Client: The target is a pyridoxamine 5'-phosphate oxidase family protein from Aeromicrobium.

Target sequence: MSQTGPTVLDHDEALALLGAGVVGRIAFVDHDGTLQLVPVNYRELDGDVFWLTAAGGILARSADADQVAFQVDHHDDTFQSGWSILLRGRAEVVHDEGLAATLADRGLRPWAPGERTTLVRLRAAAMTGRRVRLAPA

Starting nanobody, numbered sequentially along the chain: QVQLVESGGGLVQAGGSLRLSCAASRSTESIVLYGWYRQAPGKQRELVADILLKGSTNYADSVKGRFTIARDNAKNTAYLQMNSLKPEDTAVYYCNAIPYGSGPNGLWGQGTQVTVSS

In silico complex, binder last:
């Protein structure tokens, strides 16, 4: 019967939906054992997720964690549709100004001109995705 | 700004066919997802079909086997071929298009009426 739970997405479907989003959440275990869950503005490029962070902030410490999870979703109650994407991997600080410029052209920019930020990449080791099942006619 | 223009609606007898088109005007980004939704009088708007950039499709159970969604990326256009139409398919049909990096709500067309007479 085709009326059970969310449909599992294949890789290309999940990647496409990841590319549509602009805000997600990252989770990691901080230095002191605290489980952090922090919203981020992000962009996808070539299967990796990128965000900007202030130096010394919570998001910068994600680069020290053994594992980082990233999640993005969309749910529309009106159309009874939705999807979610979960990534797991390792985060790293990126020092490549060309890559930063490419991402800026795709809309990943600091809020204020001149704001000093650091680019962080999540190198995805695993990706899963699901879509909410459509309501019967 | 990217605008969506739907066309192809109309009046058709049960058992007949229609082809809807959704043309996206200028876009600097690929359209990640085109979706067709419909809303009948007194009902909630519902997803009918969608298609991802690389061709993967999803259909509502009520239209599976009768409707086919397709896209032409060179023309920035999505199509909904509707065969074996039933009076229950009568609705306003809306196109949704989601550009890369736009956020998940994307852009909506104004709707085109499909009326299926018995």
């Amino acid at each position: 019967m085709s009326q059970t739970g969310p449909t599992v997405l294949d890789h290309d479907e999940a990647l496409a939906l990841l590319g549509a989003g602009v805000v997600g959440r990252i989770a990691f275990v901080d230095h002191d054992g605290t489980l952090q869950l922090v919203p981020v503005n992000y962009r996808e490029l070539d299967g990796d997720v990128f965000w900007l962070t202030a130096a010394g902030g919570i998001l910068a410490r994600s680069a020290d964690a053994d594992q980082v999870a990233f999640q993005v979703d969309h749910h529309d109650d009106t159309f009874q549709s939705g999807w979610s994407i979960l990534l797991r991997g390792r985060a790293e600080v990126v020092h490549d100004e060309g890559l930063a410029a490419t991402l800026a052209d795709r809309g990943l920019r600091p809020w204020a001109p001149g704001e000093r930020t650091t680019l962080v990449r999540l190198r995805a080791a695993a990706m899963t995705g699901r879509r909410v099942r459509l309501a019967p006619a | 700004q990217v605008q969506l223009v739907e066309s192809g609606g109309g009046l058709v007898q049960a058992g007949g066919s229609l082809r809807l088109s959704c043309a996206a005007s200028r876009s600097t980004e690929s359209i990640v997802l085109y979706g067709w939704y419909r809303q009948a009088p007194g009902k909630q708007r519902e997803l009918v079909a969608d298609i991802l950039l690389k061709g993967s499709t999803n259909y509502a159970d009520s239209v599976k086997g009768r409707f086919t969604i397709a896209r032409d990326n060179a023309k920035n256009t999505a199509y909904l071929q509707m065969n074996s139409l039933k009076p229950e398919d009568t609705a306003v049909y809306y196109c949704n298009a989601i550009p890369y990096g736009s956020g998940p709500n994307g852009l909506w067309g104004q709707g085109t009426q499909v009326t299926v007479s018995s």

Consultant: All the structures and outcomes here are computed predictions, with no experimental check behind them.

Client: Would ordering a candidate with glutamate in place of Pro104 give me a better predicted binder than I have now?

Consultant: No, it is predicted to be equivalent. This CDR3 proline rests against the target's His74, and glutamate does the same without finding a partner for its charge. The starting design stays.

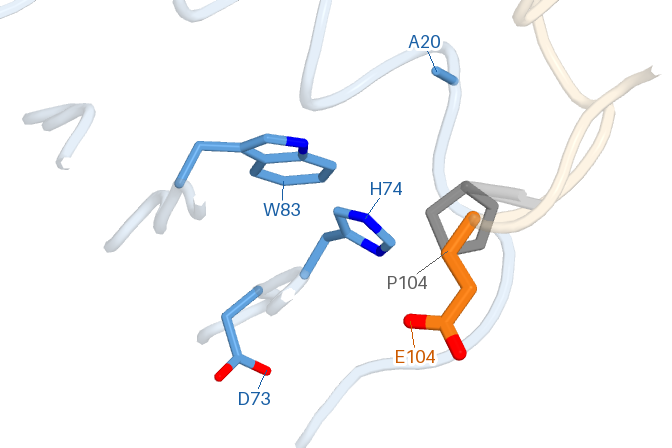
Glutamate in place of Pro104 near the target's His74 and Trp83, with the old side chain gray, the new one orange and target residues blue. Only one of the repeated predictions is pictured each time, with dashes for its possible hydrogen bonds; some don't hold up in repeat predictions, and the text doesn't count them.

Client: Should aspartate in place of Gly103 be avoided?

Consultant: Yes, predicted binding drops sharply. Gly103, in CDR3, makes a backbone-to-backbone hydrogen bond with the target's Ala20, while the aspartate candidate has no reliable placement. Such a close approach may depend on glycine's small size or flexibility.

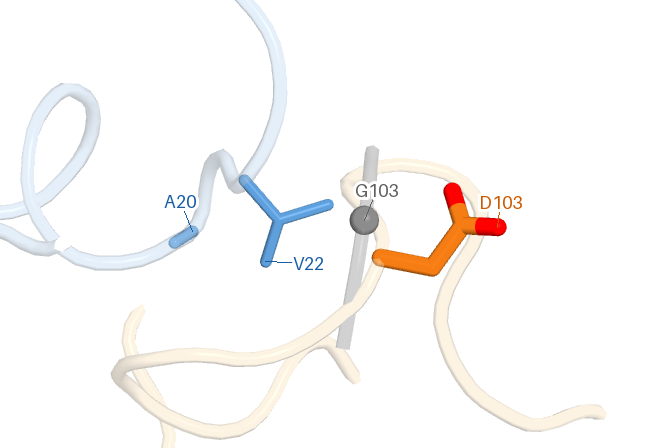
Aspartate in place of Gly103, with the target's Ala20 and Val22.

Client: Give a verdict on glutamine in place of Leu52: tighter, looser or the same predicted binding?

Consultant: Much looser, by prediction. Leu52, in CDR2, lies against Glu13 and Leu17 on a target helix. With glutamine, the binding arrangement becomes uncertain. A polar amide is probably a poor cover for the greasy side chain of Leu17.

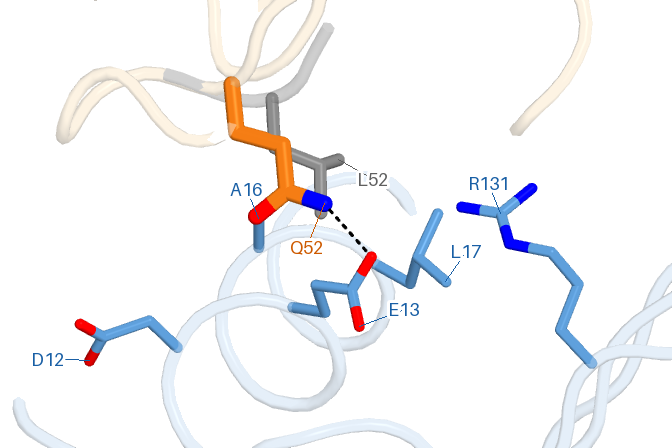
Glutamine in place of Leu52, with the target's Glu13, Leu17 and Arg131.

Client: Should I prioritize glutamine in place of Asp50?

Consultant: There is no particular reason to, as predicted binding is about unchanged. This CDR2 position trades a salt bridge with the target's Arg131 for a hydrogen bond to its Glu13, and the nanobody shifts. The binder's Leu52 leaves Leu17 and meets Asp12, its Ser56 loses Glu13, and its Asn105 hydrogen-bonds to His74. The gains and losses seem to cancel, so Asp50 stays.

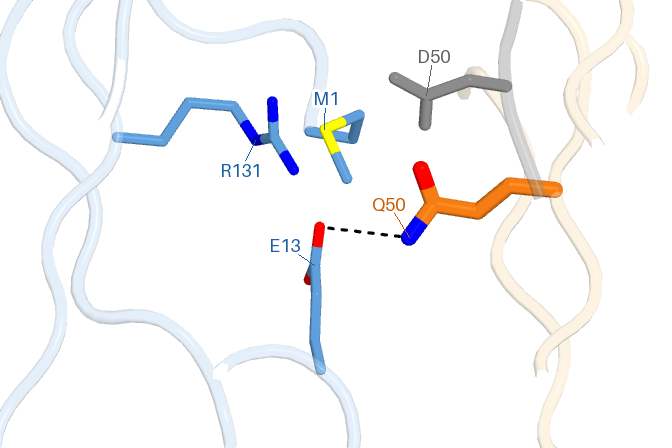
Glutamine in place of Asp50, with the target's Glu13 and Arg131.

Client: Does arginine in place of Tyr100 improve the predicted affinity?

Consultant: No, computed affinity is steady. Tyr100, in CDR3, touches the target's Gly19 and hydrogen-bonds to both the backbone and side chain of Glu44. Arginine keeps the Gly19 contact and the bond to the backbone, and forms a salt bridge with Glu44, while the binder's Lys54 gains contact with Asp12. However, the new positive charge sits near the target's Arg106, which may offset the benefit. Tyr100 stays.

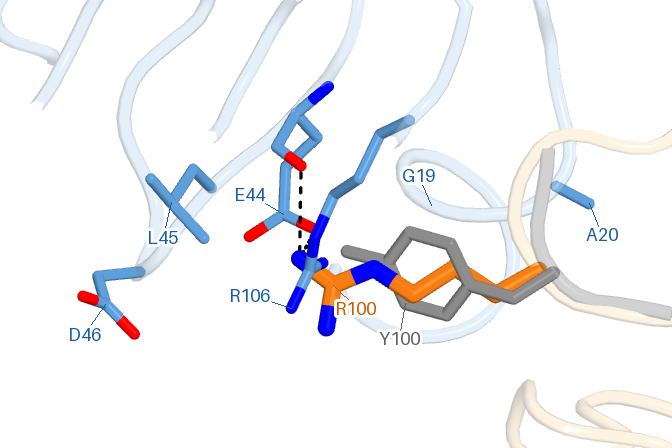
Arginine in place of Tyr100, with the target's Gly19, Glu44 and Arg106.

Client: What consequence does tryptophan in place of Leu52 have?

Consultant: Binding is predicted to weaken. Leucine's fit against the target's Glu13 and Leu17 gives way to a complex that cannot be placed with confidence. Hydrophobic character alone appears insufficient here, and the broad indole ring may be too bulky.

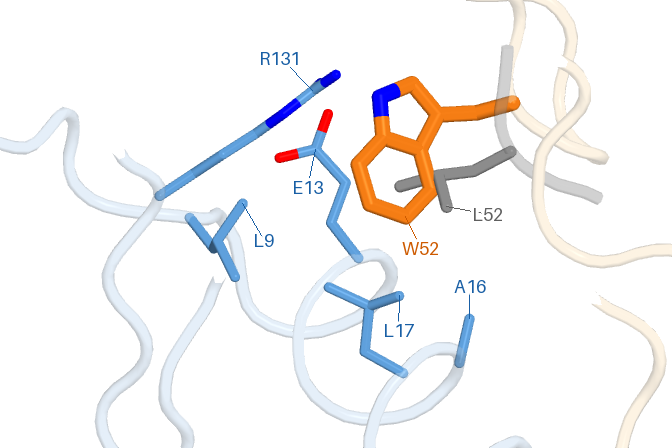
Tryptophan in place of Leu52, with the target's Glu13, Ala16 and Leu17.

Client: Would ordering isoleucine in place of Gly101 get me a better predicted binder?

Consultant: No, a far worse one is predicted. The backbone of Gly101, in CDR3, hydrogen-bonds to that of the target's Gly19, and the isoleucine candidate finds no dependable position. Isoleucine branches right beside the backbone, which might hinder the loop shape needed for that bond.

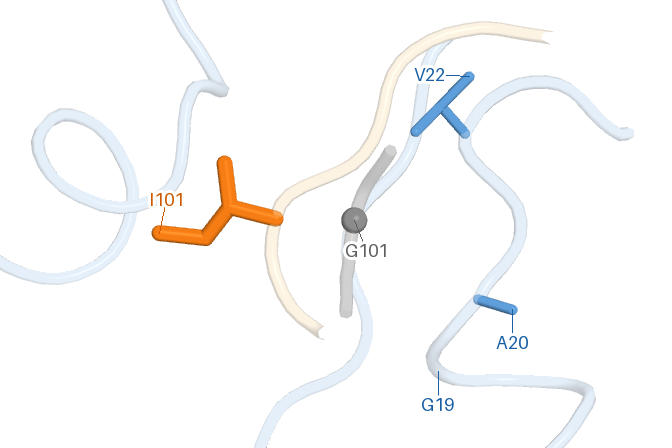
Isoleucine in place of Gly101, laid onto the earlier design's pose, with the target's Gly19, Ala20 and Val22.

Client: Should I steer clear of tyrosine in place of Asp50?

Consultant: Yes, modelled binding falls. The charge that pairs with the target's Arg131 is gone, and no trustworthy arrangement emerges. Since glutamine is tolerated without that salt bridge, the ring's bulk is the likelier problem. The starting design remains the best design so far.

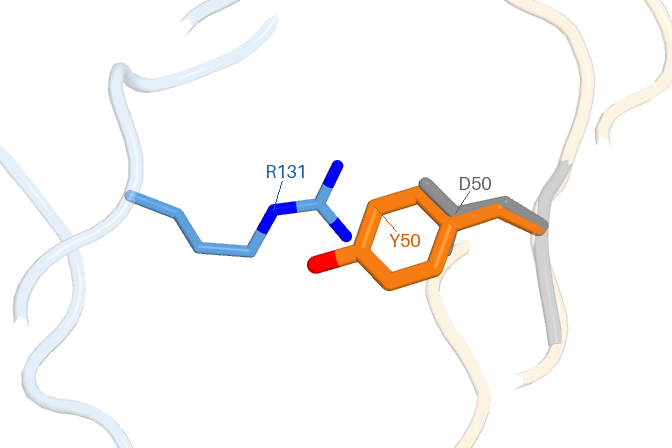
Tyrosine in place of Asp50, laid onto the earlier design's pose, with the target's Arg131.

Client: What is the predicted verdict on tyrosine in place of Leu33: tighter, looser or the same?

Consultant: Tighter, in the prediction. Leu33, in CDR1, has no consistent contact with the target. Tyrosine reaches it, hydrogen-bonding to Ser81 and leaning on Trp83, so its length, ring and hydroxyl all seem useful.

The nanobody also shifts. Its framework residues Tyr37 and Arg45 leave the target's Phe79, and Tyr37 now hydrogen-bonds to Asp76 and touches Thr78. The binder's Ser56 loses a hydrogen bond to Glu13. This candidate becomes the best design so far, and Tyr33 is carried forward.

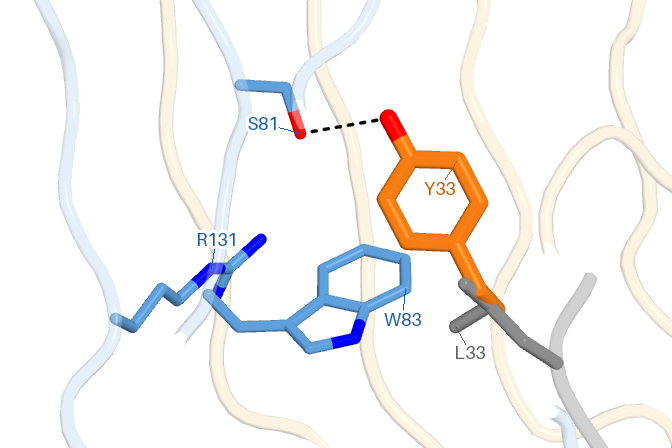
Tyrosine in place of Leu33, with the target's Ser81, Trp83 and Arg131.

Client: Does tyrosine in place of Pro104 deserve priority?

Consultant: Yes, predicted binding rises greatly. Proline touches only the target's His74, whereas tyrosine nestles among Leu17, Ala20, Gly21, Val72, His74 and Trp83. It hydrogen-bonds to the backbone of Leu17 and to Trp83, and its own backbone bonds with that of Ala20. The ring appears to fill a largely hydrophobic pocket between helix and strands, with polar partners available for its hydroxyl.

Elsewhere, the binder's Val32 and Ser102 gain contacts with Ala20, and its Leu53 backbone bonds to Glu13. Tyr104 joins Tyr33 in the best design so far.

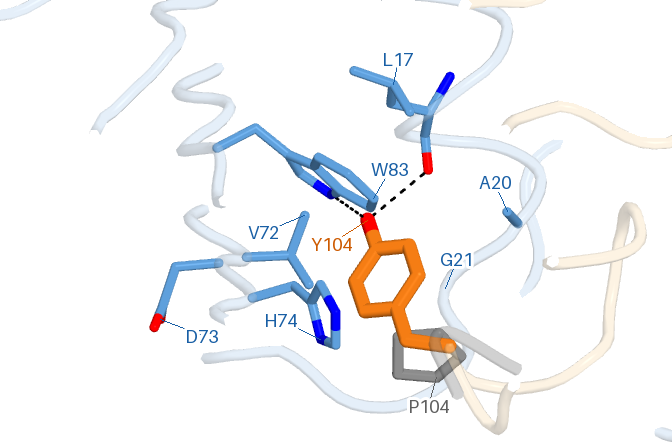
Tyrosine in place of Pro104, with the target's Leu17, Ala20, Val72, His74 and Trp83.

Client: Is affinity expected to improve with arginine in place of Ser56?

Consultant: No, it is expected to hold steady. Ser56, in CDR2, bonds to the target's Glu13 through its backbone. Arginine lies along Glu13, forms a salt bridge with it and hydrogen-bonds to the backbone of the target's Val8. The binder's Val32 gains Leu17, but its Leu52 loses Leu17 and Arg131, and its Leu53 loses the bond to Glu13. That looks like an even exchange, and Ser56 stays.

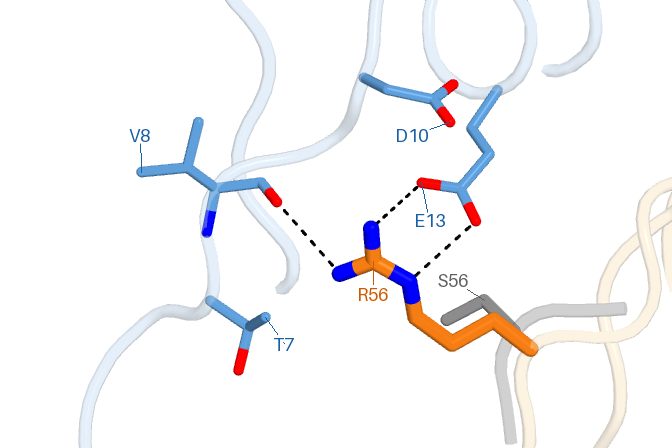
Arginine in place of Ser56, with the target's Val8, Asp10 and Glu13.

Client: What does aspartate in place of Leu52 do to predicted binding?

Consultant: It becomes much weaker in the prediction. Leucine here touches the target's Glu13, Leu17 and Arg131, while aspartate leaves the docking unresolved. Although Arg131 could offer a charge partner, a carboxylate probably suits neither the nonpolar Leu17 nor the negative Glu13.

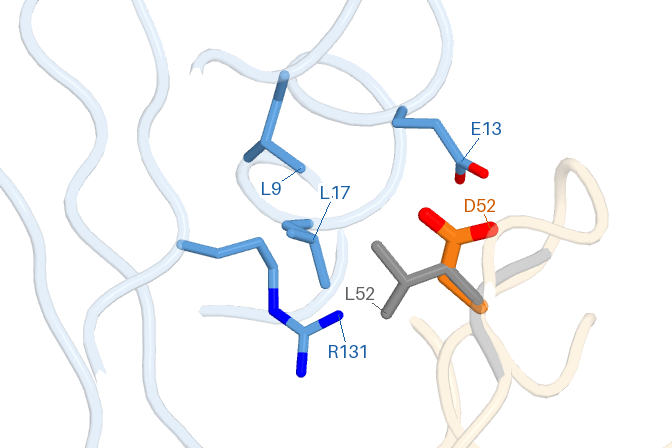
Aspartate in place of Leu52, laid onto the earlier design's pose, with the target's Glu13, Leu17 and Arg131.

Client: Would I get a better predicted binder by ordering isoleucine in place of Tyr104?

Consultant: No, the predicted binder is far worse. Isoleucine touches only the target's His74, giving up the rest of the pocket and tyrosine's hydrogen bonds. The binder's Val32 also loses Ala20, and its Leu53 loses the bond to Glu13. This short, branched side chain seems unable to reach in.

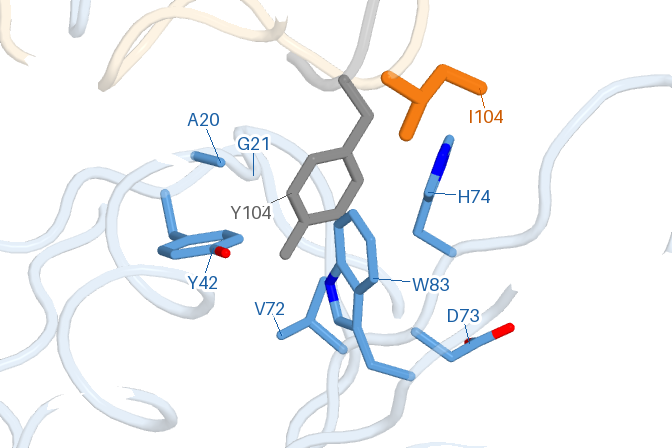
Isoleucine in place of Tyr104, with the target's Ala20, Val72, His74 and Trp83.

Client: Is leucine in place of Tyr104 a mutation to avoid?

Consultant: Yes, computed binding drops steeply. Leucine still touches the target's Ala20, Gly21, His74 and Trp83, and its backbone bonds to His74. But it misses Leu17 and Val72 and loses tyrosine's hydrogen bonds, while the binder's Val32 loses Ala20. Partly filling the pocket appears to be no substitute for tyrosine's reach and hydroxyl.

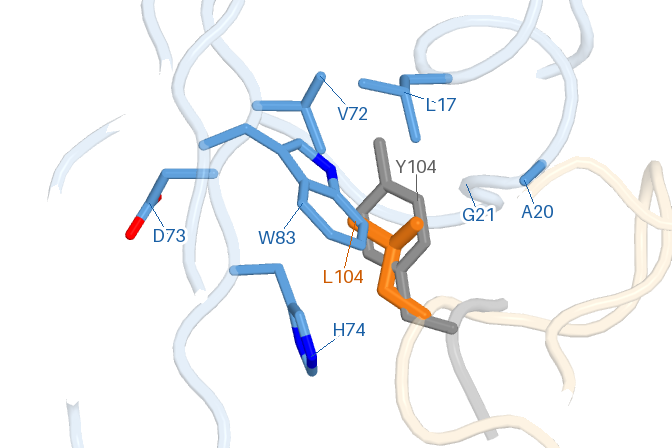
Leucine in place of Tyr104, with the target's Leu17, Ala20, His74 and Trp83.

Client: With tyrosine in place of Gly101, is modelled binding tighter, looser or the same?

Consultant: It is modelled as tighter. The backbone bond to the target's Gly19 survives, and the new side chain lies against Arg106 and hydrogen-bonds to it. The binder's Val32 gains Leu17 and its Tyr100 gains Ala16, although Tyr100 loses its bonds to Glu44 and Tyr104 loses its bond to Trp83.

Unlike isoleucine, tyrosine does not branch beside the backbone, which may let it keep the loop's shape while reaching a new partner. The best design so far now carries Tyr33, Tyr101 and Tyr104.

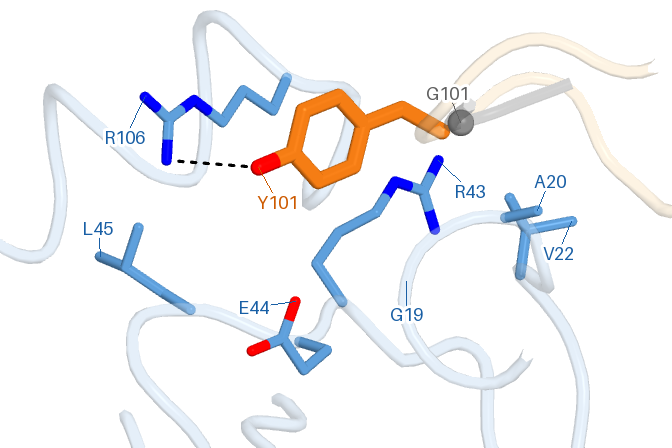
Tyrosine in place of Gly101, with the target's Gly19, Glu44 and Arg106.

Client: Should I prioritize proline in place of Tyr104, restoring the original residue?

Consultant: No, predicted binding falls a long way. Proline makes only a backbone hydrogen bond to the target's His74 and vacates the pocket. The binder's Val32 loses Leu17 and Ala20, and its Leu53 loses the bond to Glu13. Tyr104 thus seems to steady the other loops too, and Tyr101 does not make up for its absence.

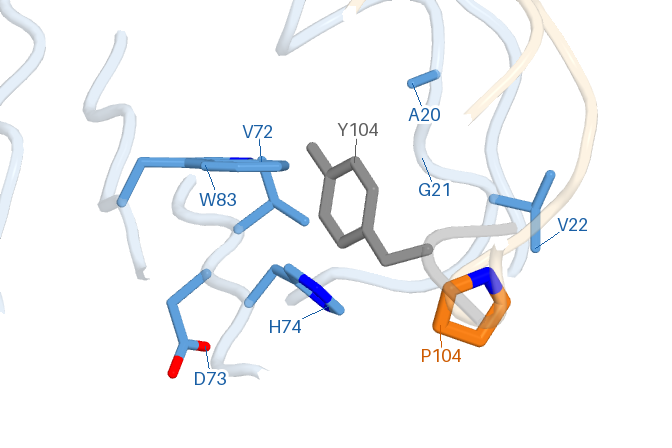
Proline in place of Tyr104, with the target's Ala20, His74 and Trp83.

Client: Can I expect higher affinity from tyrosine in place of Leu53?

Consultant: No, predicted affinity is about level. Both side chains at this CDR2 position rest on the target's Ala16, and the tyrosine candidate lacks leucine's backbone bond to Glu13. The larger ring finds no new partner, so Leu53 stays.

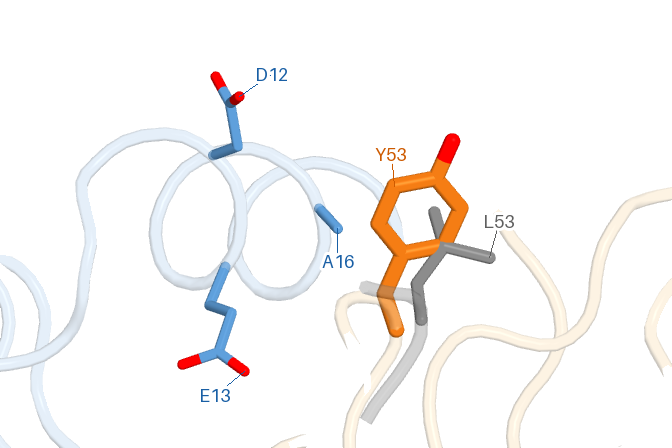
Tyrosine in place of Leu53, with the target's Asp12, Glu13 and Ala16.

Client: What follows from phenylalanine in place of Leu52?

Consultant: Weaker binding is predicted. Phenylalanine keeps leucine's contacts with the target's Glu13 and Leu17, but the nanobody shifts. Its Val32 loses Leu17 and Ala20, and its Tyr33 loses the bond to Ser81. Its Tyr37 and Arg45 return to Phe79 and its Ser56 gains a bond to Glu13, apparently without compensating. The ring may fit only by displacing its neighbors, so Leu52 stays.

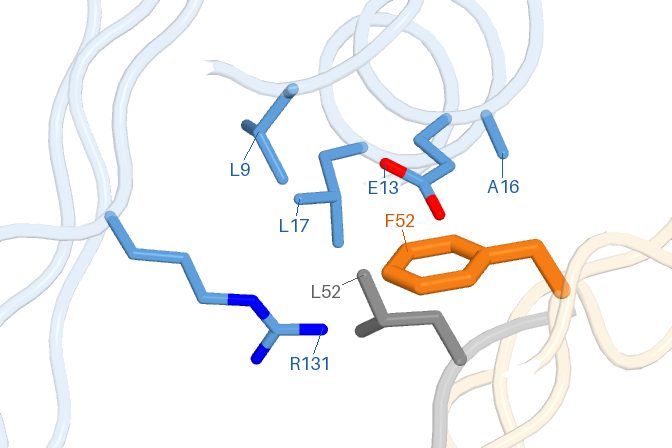
Phenylalanine in place of Leu52, with the target's Glu13, Ala16 and Leu17.

Client: Which design is best overall?

Consultant: The one with tyrosine in place of Leu33, Gly101 and Pro104. It is predicted to bind far better than the start, with a confidently modelled interface.

Its sequence: QVQLVESGGGLVQAGGSLRLSCAASRSTESIVYYGWYRQAPGKQRELVADILLKGSTNYADSVKGRFTIARDNAKNTAYLQMNSLKPEDTAVYYCNAIPYYSGYNGLWGQGTQVTVSS

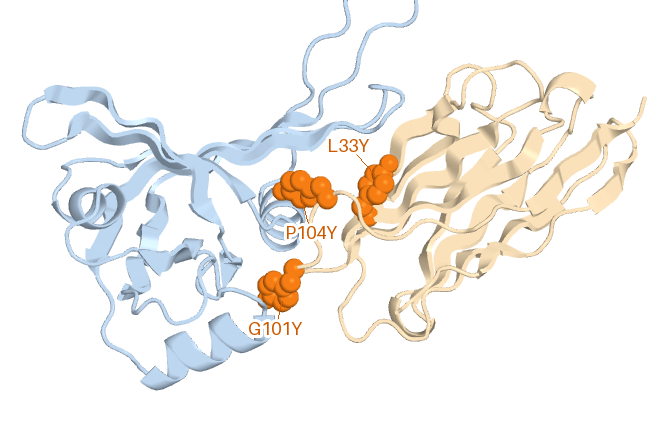
The whole final complex, with the target pale blue, the binder pale orange and the side chains that differ from the start as orange spheres.

Client: What does this target want from a binder?

Consultant: Above all, the predictions favor tyrosine at binder position 104, filling the pocket around the target's Leu17, Val72, His74 and Trp83 and bonding to the Leu17 backbone. They also favor tyrosine at 33, reaching Ser81 and Trp83, and at 101, reaching Arg106. A compact, nonpolar leucine at 52 covers Leu17, and glycine at 103 seems to help the CDR3 backbone pair with the target at Gly19 and Ala20.

They disfavor polar, charged or aromatic replacements at binder position 52, tyrosine at 50, isoleucine at 101, aspartate at 103, and smaller nonpolar residues in place of Tyr104. New salt bridges from 56 or 100 bring no predicted gain. The target appears to reward side chains that reach unused surface while preserving the backbone hydrogen bonds to its helix.